# Reshaping a minibinder against a Spo0A C-terminal domain protein

The starting design is a 64-residue minibinder aimed at a bacterial protein containing the C-terminal domain of sporulation initiation factor Spo0A. Every structure and outcome here comes from computer prediction, not from a laboratory measurement.

Target: MDKQTNIALRKTLDQIGASHSLKGYTYTIRAIEKCLDDRDALRCVMKEIYAKIAEENGTTASKVERNIRNLIEVTWINGNVNAINEIFGYTVSTKKGKPTNSEFIAVITDFVSLHGQEIESDSYKWRE

Starting binder: MSFKEYIEAVAKKHGADPDDLEELAQFKGKIQEPENRTPEQKKGYELMMDARKAYREYKKEAAQ

Computed backbone of the complex, before any changes:
């Protein structure tokens, strides 16, 4: 993943209120990197993505899955509702409950694919 | 009482997986108190607050 896209991804996670203090922050970035490099990964196998991240970080696939799930939990409890609703819409908004790991990763991957340049350059117009 | 014992008690109270709570109990970030949580967000908030309380109690006991 190129540097501009990585910056856009981090800005997106920060905008929704994802916490840097959770291991899931870095794991989510890495999962989205893998999805951006191979669009077929979005369709297939979260278990394979978790296994690769676990290998890279000296941990287990189940711990990676858990850490991403915890990131989403904290984001939904404490995150920016307006940004969450803009990215995820009513189907995954705070009124309908939090997304699955796969849904969270897929939606953010698509959002960054579509708007990454604007986000990286700070020209994207977030709702208030 | 060990940290695991504190966490297992919280997990049982909330019907949660104790392995999930180890990281959440140690979360140090600010928790906002929004006025308009859904019932599911309220459950998540209460679980997290109980887990964090258990971690604080564990640390107090370990420091003595």
């Amino acid at each position: 993943m190129d540097k501009q896209t990585n910056i856009a991804l981090r800005k997106t996670l920060d905008q929704i209120g994802a916490s840097h203090s959770l291991k899931g922050y870095t794991y989510t970035i890495r999962a989205i990197e893998k999805c951006l490099d191979d669009r077929d990964a979005l369709r297939c196998v979260m278990k394979e993505i978790y296994a690769k991240i676990a290998e890279e970080n000296g941990t287990t696939a189940s711990k990676v899955e858990r850490n991403i799930r915890n990131l989403i939990e904290v984001t939904w409890i404490n995150g920016n509702v307006n940004a969450i609703n803009e990215i995820f819409g009513y189907t995954v908004s705070t009124k309908k409950g939090k997304p699955t790991n796969s849904e969270f990763i897929a939606v953010i991957t698509d959002f960054v694919s579509l708007h990454g340049q604007e986000i990286e350059s700070d020209s994207y117009k977030w709702r208030e | 009482m060990s940290f695991k014992e504190y966490i297992e008690a919280v997990a049982k109270k909330h019907g949660a997986d104790p392995d999930d709570l180890e990281e959440l109990a140690q979360f140090k970030g600010k928790i906002q108190e929004p006025e308009n949580r859904t019932p599911e967000q309220k459950k998540g908030y209460e679980l997290m607050m109980d887990a964090r309380k258990a971690y604080r109690e564990y640390k107090k006991e370990a420091a003595q």

The binder's second helix lies against target L22, K23 and the helical stretch from R66 to N70. The loop that follows reaches target S19, L22, V74 and N78, and the third helix meets target W76 and I77. Each variant makes replacements in the reference, the best binder so far, and is compared with it.

## E to M at position 23, Q to L at position 41

How do these replacements affect complex formation?

It is predicted to be strongly disfavoured, and no reliable pose emerges. Binder E23 hydrogen-bonds to target N67, N70 and the K23 backbone, while binder Q41 bonds to the target's W76 backbone. Greasy side chains cannot stand in for these polar links, though either loss could be responsible.

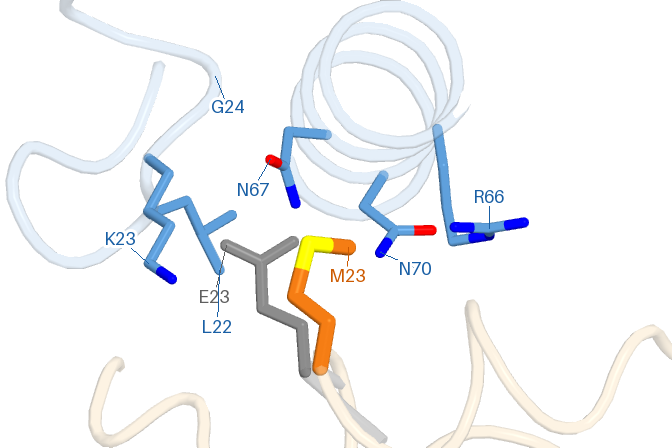
E to M at position 23, overlaid on the earlier pose near target K23, N67 and N70, with the old side chain gray, the new one orange and target residues blue. The close-ups each come from a single predicted structure, whose polar contacts are dashed; the text follows the consensus of the predictions, so the two can differ.

## G to S at position 44, M to I at position 48

Is binding tighter, looser or the same?

Predicted to be tighter. Binder G44 only grazes the target, whereas serine rests against target E73 and offers its carboxylate a hydrogen bond. Position 48 stays marginal, and binder E40 gains a bond to the target's K98 backbone. Serine is the likelier contributor, but it is not tested alone. Both replacements enter the reference.

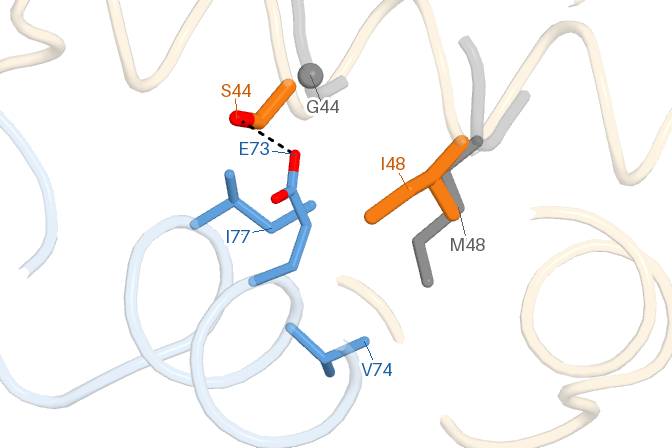
G to S at position 44 and M to I at position 48, with target E73, V74 and I77.

## Q to I at position 32, E to T at position 40

True or false: this variant no longer binds as well as the reference.

True, it is predicted to bind less well. Binder I32 keeps the backbone hydrogen bond to target N78 and adds packing there. Binder T40, short and uncharged, gives up glutamate's salt bridge and hydrogen bond with target K98 and its contact with G97, which may explain the decline.

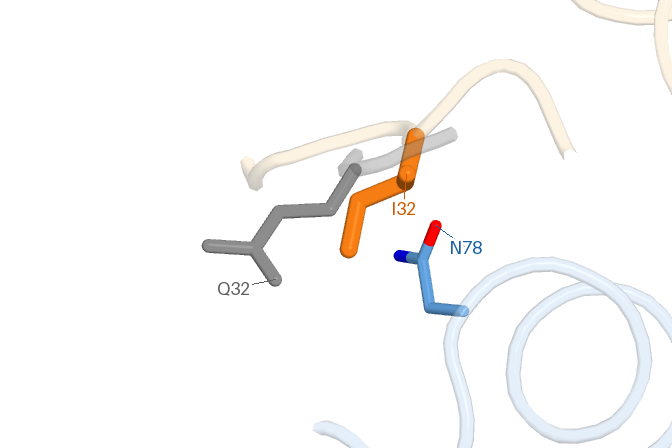
Q to I at position 32, beside target N78.

## K to I at position 30, Y to K at position 45

Does this pair make a weaker binder?

Yes, a much weaker one in the prediction. Binder position 30 keeps its backbone bond to target N78, but binder K45 hardly reaches target I77, which the tyrosine ring covers in the reference. Losing that hydrophobic contact is a plausible cause, and a new bond from binder R37 to the I77 backbone does not rescue the pair.

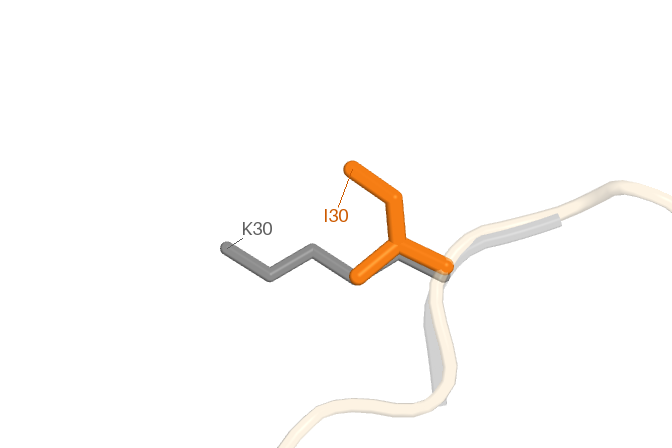
K to I at position 30, with no target residue near enough to draw.

## L to P at position 24, F to M at position 27

True or false: these replacements change binding very little.

False; predicted binding deteriorates sharply, leaving no dependable pose. In the reference, binder L24 rests on target N70, and binder F27 on target S19, L22 and V74. Proline removes leucine's bulk and may distort the second helix, though its effect cannot be separated from methionine's.

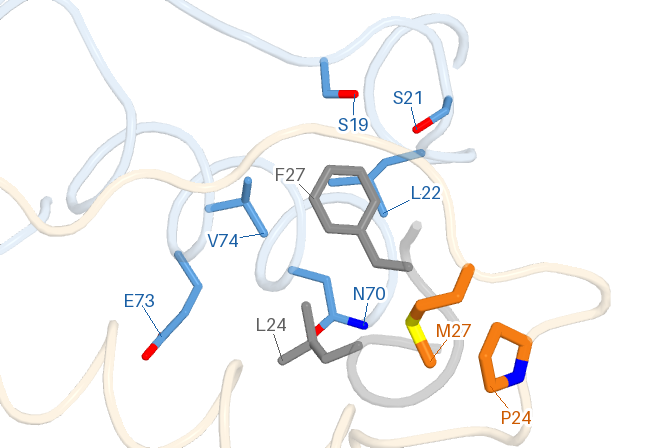
L to P at position 24 and F to M at position 27, overlaid on the earlier pose near target L22, N70 and V74.

## E to H at position 23, I to L at position 31

Is this variant worse at binding than the reference?

Yes, it is predicted to be far worse, with no trustworthy placement. Histidine is polar, but its ring probably cannot reproduce the bonds of binder E23 to target K23, N67 and N70. Leucine may also disturb the fit of binder I31 against target I77.

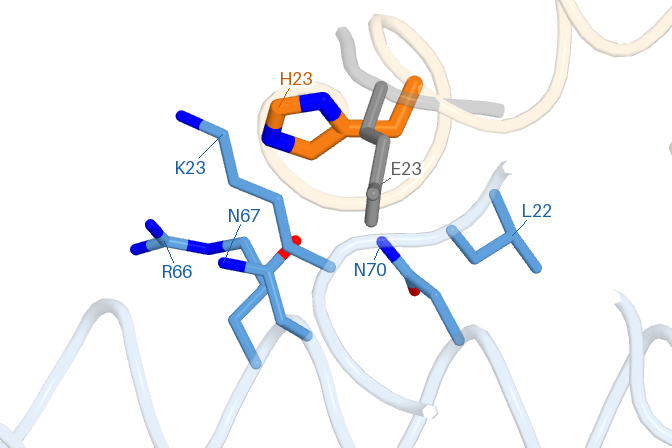
E to H at position 23, near target K23, N67 and N70.

## D to E at position 19, K to E at position 30

What happens to complex formation?

It is predicted to be essentially unaffected. Binder E19 preserves the salt bridge with target R66. Binder position 30 holds target N78 through its backbone, which may be why reversing its charge is tolerated. Binder E40 loses its bond to the target's K98 backbone at no evident net cost. The reference stays.

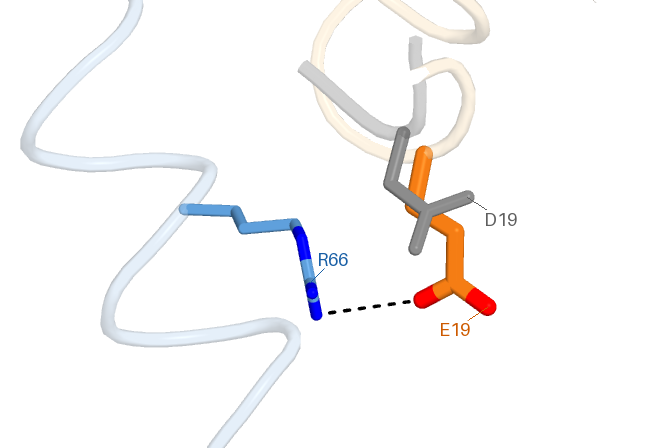
D to E at position 19, beside target R66.

## I to R at position 31, T to W at position 38

Tighter, looser or the same?

Looser, by prediction. Binder W38 finds new packing on target W76, V81, I84 and T94. However, binder R31 abandons isoleucine's contact with target I77, and the bonds from binder Q32 to target N78 and binder E40 to the target's K98 backbone disappear. The added surface apparently does not repay the disturbance.

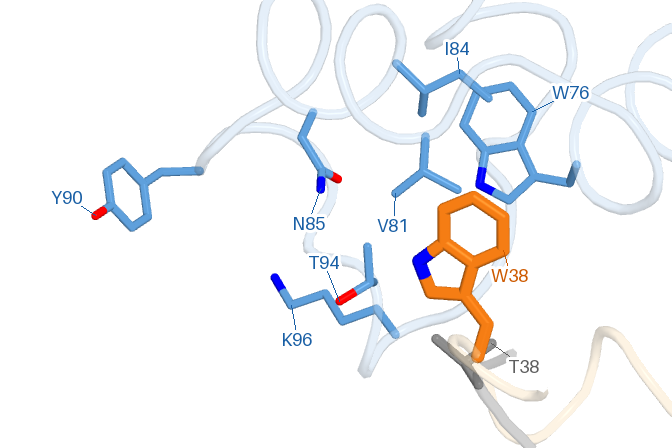
T to W at position 38, near target W76, V81, I84 and T94.

## K to G at position 30

True or false: with glycine here, the binder falls short of the reference.

True, it is expected to bind less well. The backbone bond to target N78 survives, so the contacts do not explain the result. Glycine may make the binder's loop more flexible and costlier to hold in place.

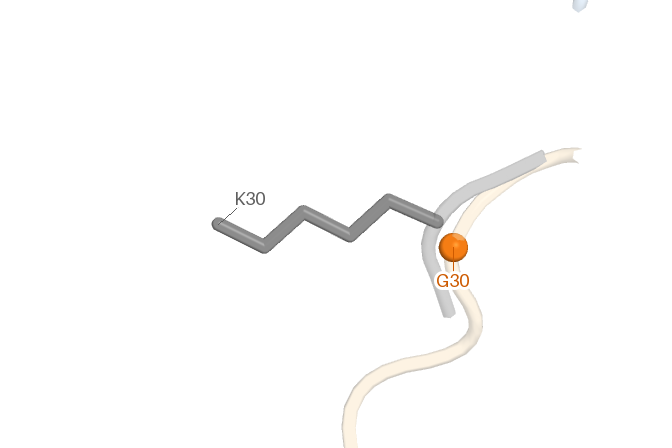
K to G at position 30, with no target residue close enough to show.

## F to I at position 27

Does isoleucine weaken the binder?

Yes, greatly, according to the model. Binder I27 still touches target L22 and V74 but no longer S19. Binder I31 gains contact with target N78, while binder E40 loses its bond to the target's K98 backbone. These modest shifts do not account for so large a drop; perhaps branching next to the backbone suits this loop poorly.

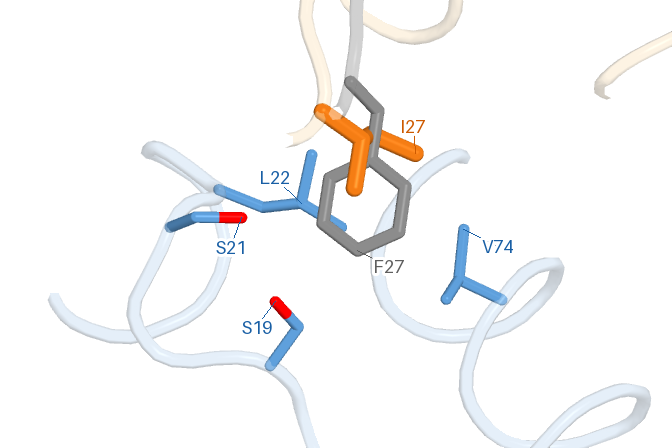
F to I at position 27, with target S19, S21, L22 and V74.

## L to N at position 24, L to Y at position 47

True or false: binding hardly changes with this pair.

False; modelled binding deteriorates severely, and the pose becomes uncertain. Asparagine puts a polar amide where binder L24 lies against target N70. Binder L47 has no consistent target contact, so any harm from tyrosine might act through the binder's own fold.

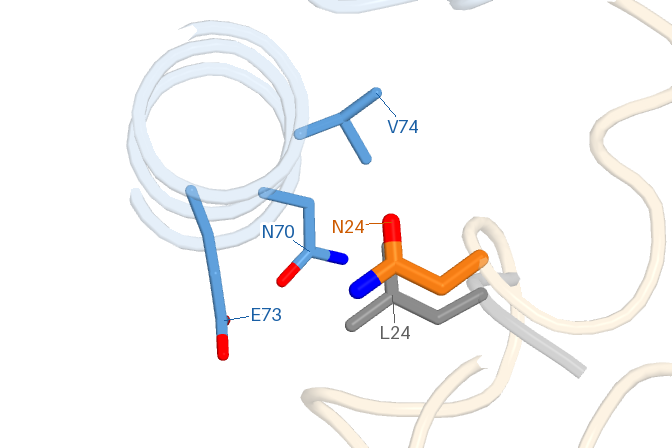
L to N at position 24, near target N70, E73 and V74.

## L to A at position 24

Is the alanine variant worse than the reference?

Yes, it is computed to be much worse, without a convincing pose. Alanine suits helices and is nonpolar, so the likely problem is lost bulk against target N70 or within the binder. This single replacement suggests that losing binder L24 could also explain the proline and asparagine results.

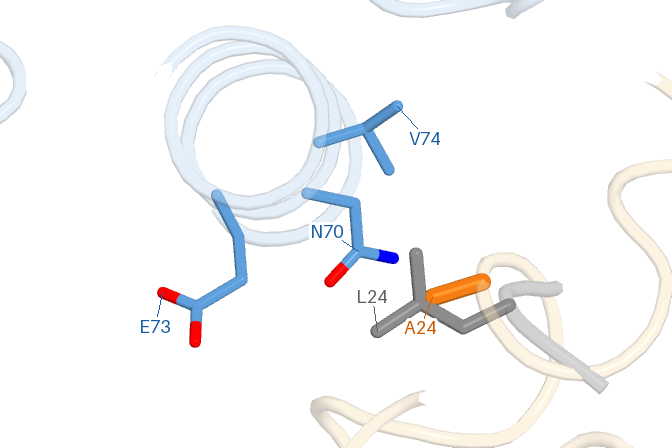
L to A at position 24, facing target N70, E73 and V74.

## E to N at position 23, Q to G at position 41

How does complex formation respond?

It is predicted to be heavily disfavoured, with no settled arrangement. Asparagine can hydrogen-bond, but it is shorter than binder E23 and uncharged, so it may fail to span target K23, N67 and N70. Glycine also removes the side chain that binder Q41 offers to the target's W76 backbone.

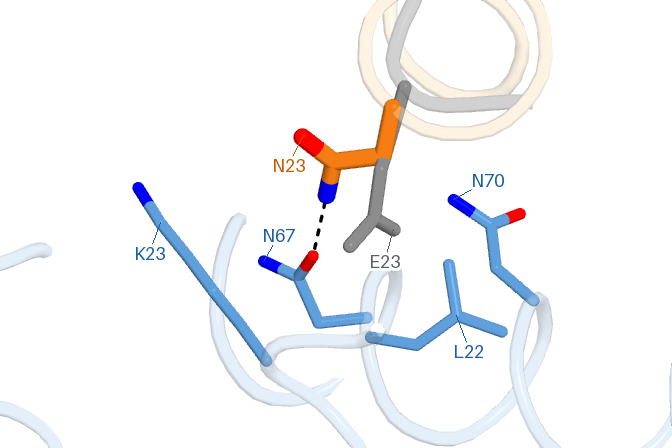
E to N at position 23, near target L22, K23, N67 and N70.

## E to I at position 23, I to F at position 48

Does this variant bind more tightly, more loosely or the same?

Far more loosely in the model, which cannot place it reliably. Isoleucine offers none of the side-chain hydrogen bonds of binder E23, and phenylalanine may crowd the spot where binder I48 skims target E73, V74 and I77. The repeated losses point to position 23, although it never changes alone.

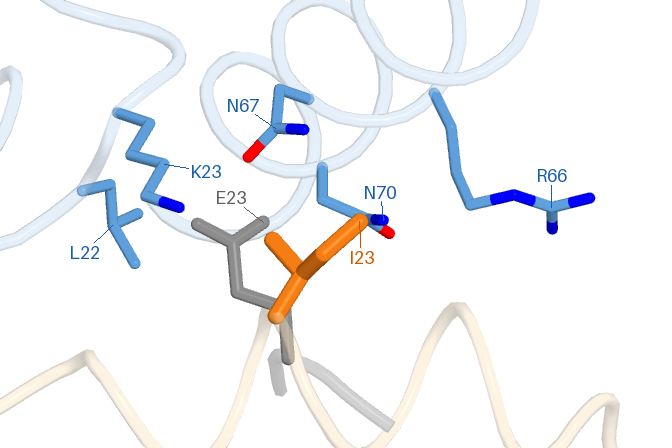
E to I at position 23, among target L22, K23, N67 and N70.

## D to S at position 20, K to E at position 30

True or false: this variant binds less well than the reference.

False; it is predicted to bind about as well. Binder S20 loses aspartate's salt bridges with target R66 and R69, yet still leans on R66 and bonds to N70 through its backbone. Binder E30 keeps its backbone link to target N78. Negative charge at position 20 thus appears dispensable. The reference is unchanged.

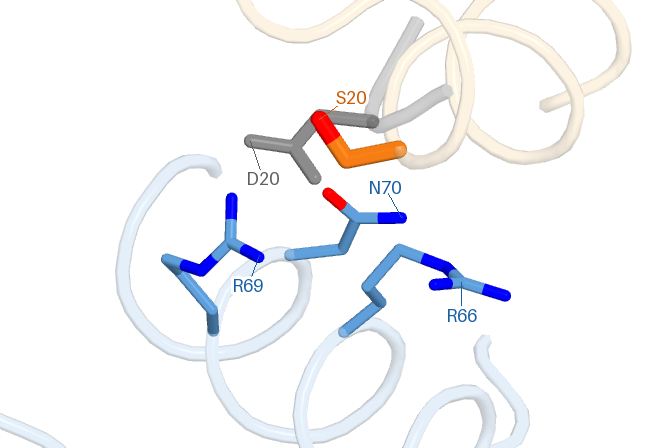
D to S at position 20, with target R66, R69 and N70.

## D to R at position 20, F to D at position 27

Do these replacements make a weaker binder?

No, a stronger one is predicted. Despite the like charge of nearby target R69, binder R20 reaches a salt bridge with target E73 and adds a hydrogen bond to N70. Binder D27 trades the ring's contacts with target S19 and V74 for a hydrogen bond to S21, while staying against L22. Binder D17 now pairs with target R69.

The new polar links plausibly outweigh the lost ones, though neither replacement can be credited alone. Both enter the reference.

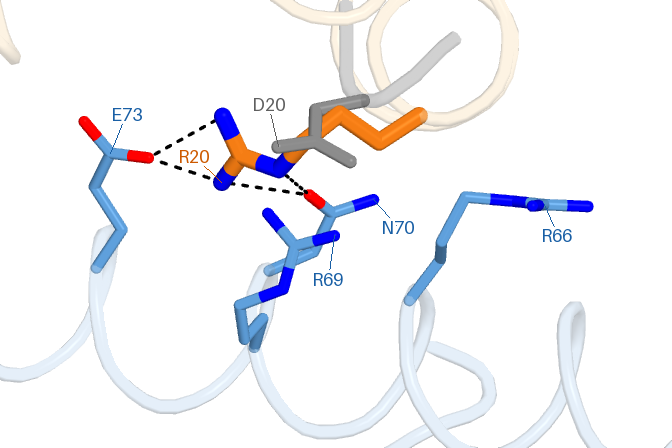
D to R at position 20, with target R66, R69, N70 and E73.

## D to E at position 17

True or false: this replacement changes binding very little.

False; predicted binding improves. Either acid at binder position 17 forms a salt bridge with target R69, and binder E40 loses contact with target G97, so the contacts show no clear reason. Glutamate's extra reach may allow a more relaxed bridge. E17 joins the reference.

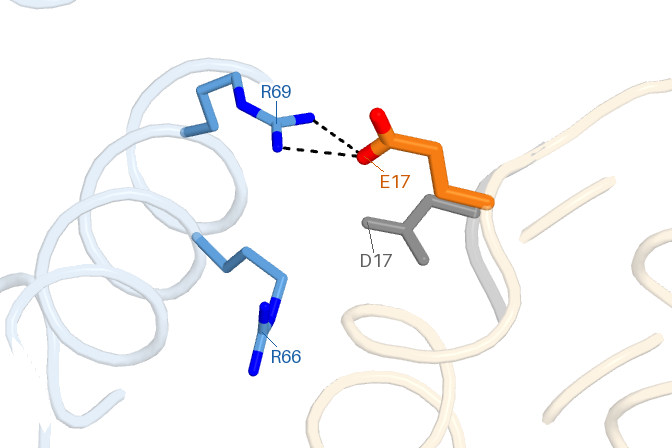
D to E at position 17, near target R66 and R69.

## G to E at position 29

Is the glutamate variant worse at binding than the reference?

Yes, far worse by prediction. Binder G29 only brushes target S21, while glutamate forms a salt bridge with target K98. But the pose shifts, and binder R37 loses its hydrogen bond and packing with target I77. The loop may need glycine's small size or backbone freedom.

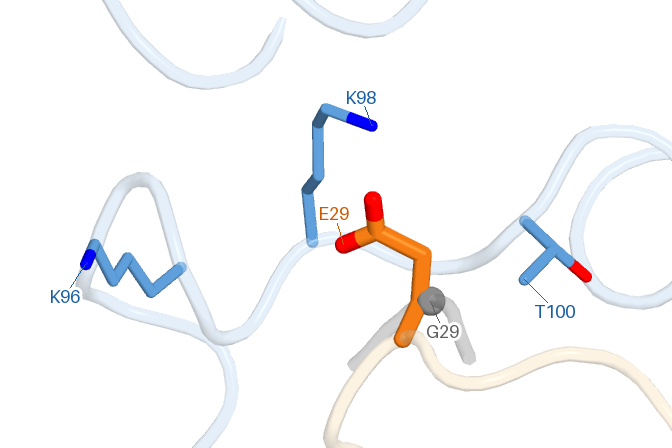
G to E at position 29, with the old binder overlaid on the new pose near target K96, K98 and T100.

## The final design and what the target wants

The best design carries E17, R20, D27, S44 and I48. It is predicted to bind far better than the starting design, with a confidently modelled interface.

Final binder: MSFKEYIEAVAKKHGAEPDRLEELAQDKGKIQEPENRTPEQKKSYELIMDARKAYREYKKEAAQ

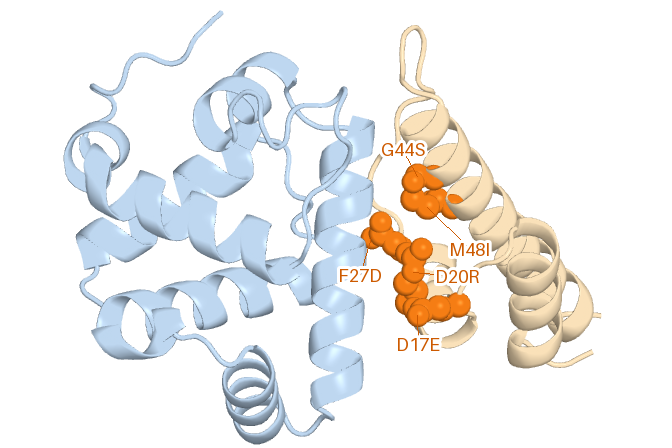
The whole final complex, with the target pale blue, the binder pale orange and side chains that differ from the start as orange spheres.

The predictions favour keeping binder E23 for its hydrogen bonds to target K23, N67 and N70, and bulky, nonpolar L24 against target N70. Around this centre, they favour binder E17 facing target R69, an acid at position 19 facing R66, and R20 reaching E73, the last tested only together with D27, which bonds to target S21.

Farther along, they favour a small hydrogen-bond donor at binder position 44 for target E73, an acid at 40 for K98, Q41 for the W76 backbone, and I31 and Y45 against the V74 and I77 patch, although this evidence comes from paired replacements.

They disfavour alanine at binder position 24, isoleucine at 27, glutamate at 29 and glycine at 30, and warn against new contacts that come at the expense of the existing fit.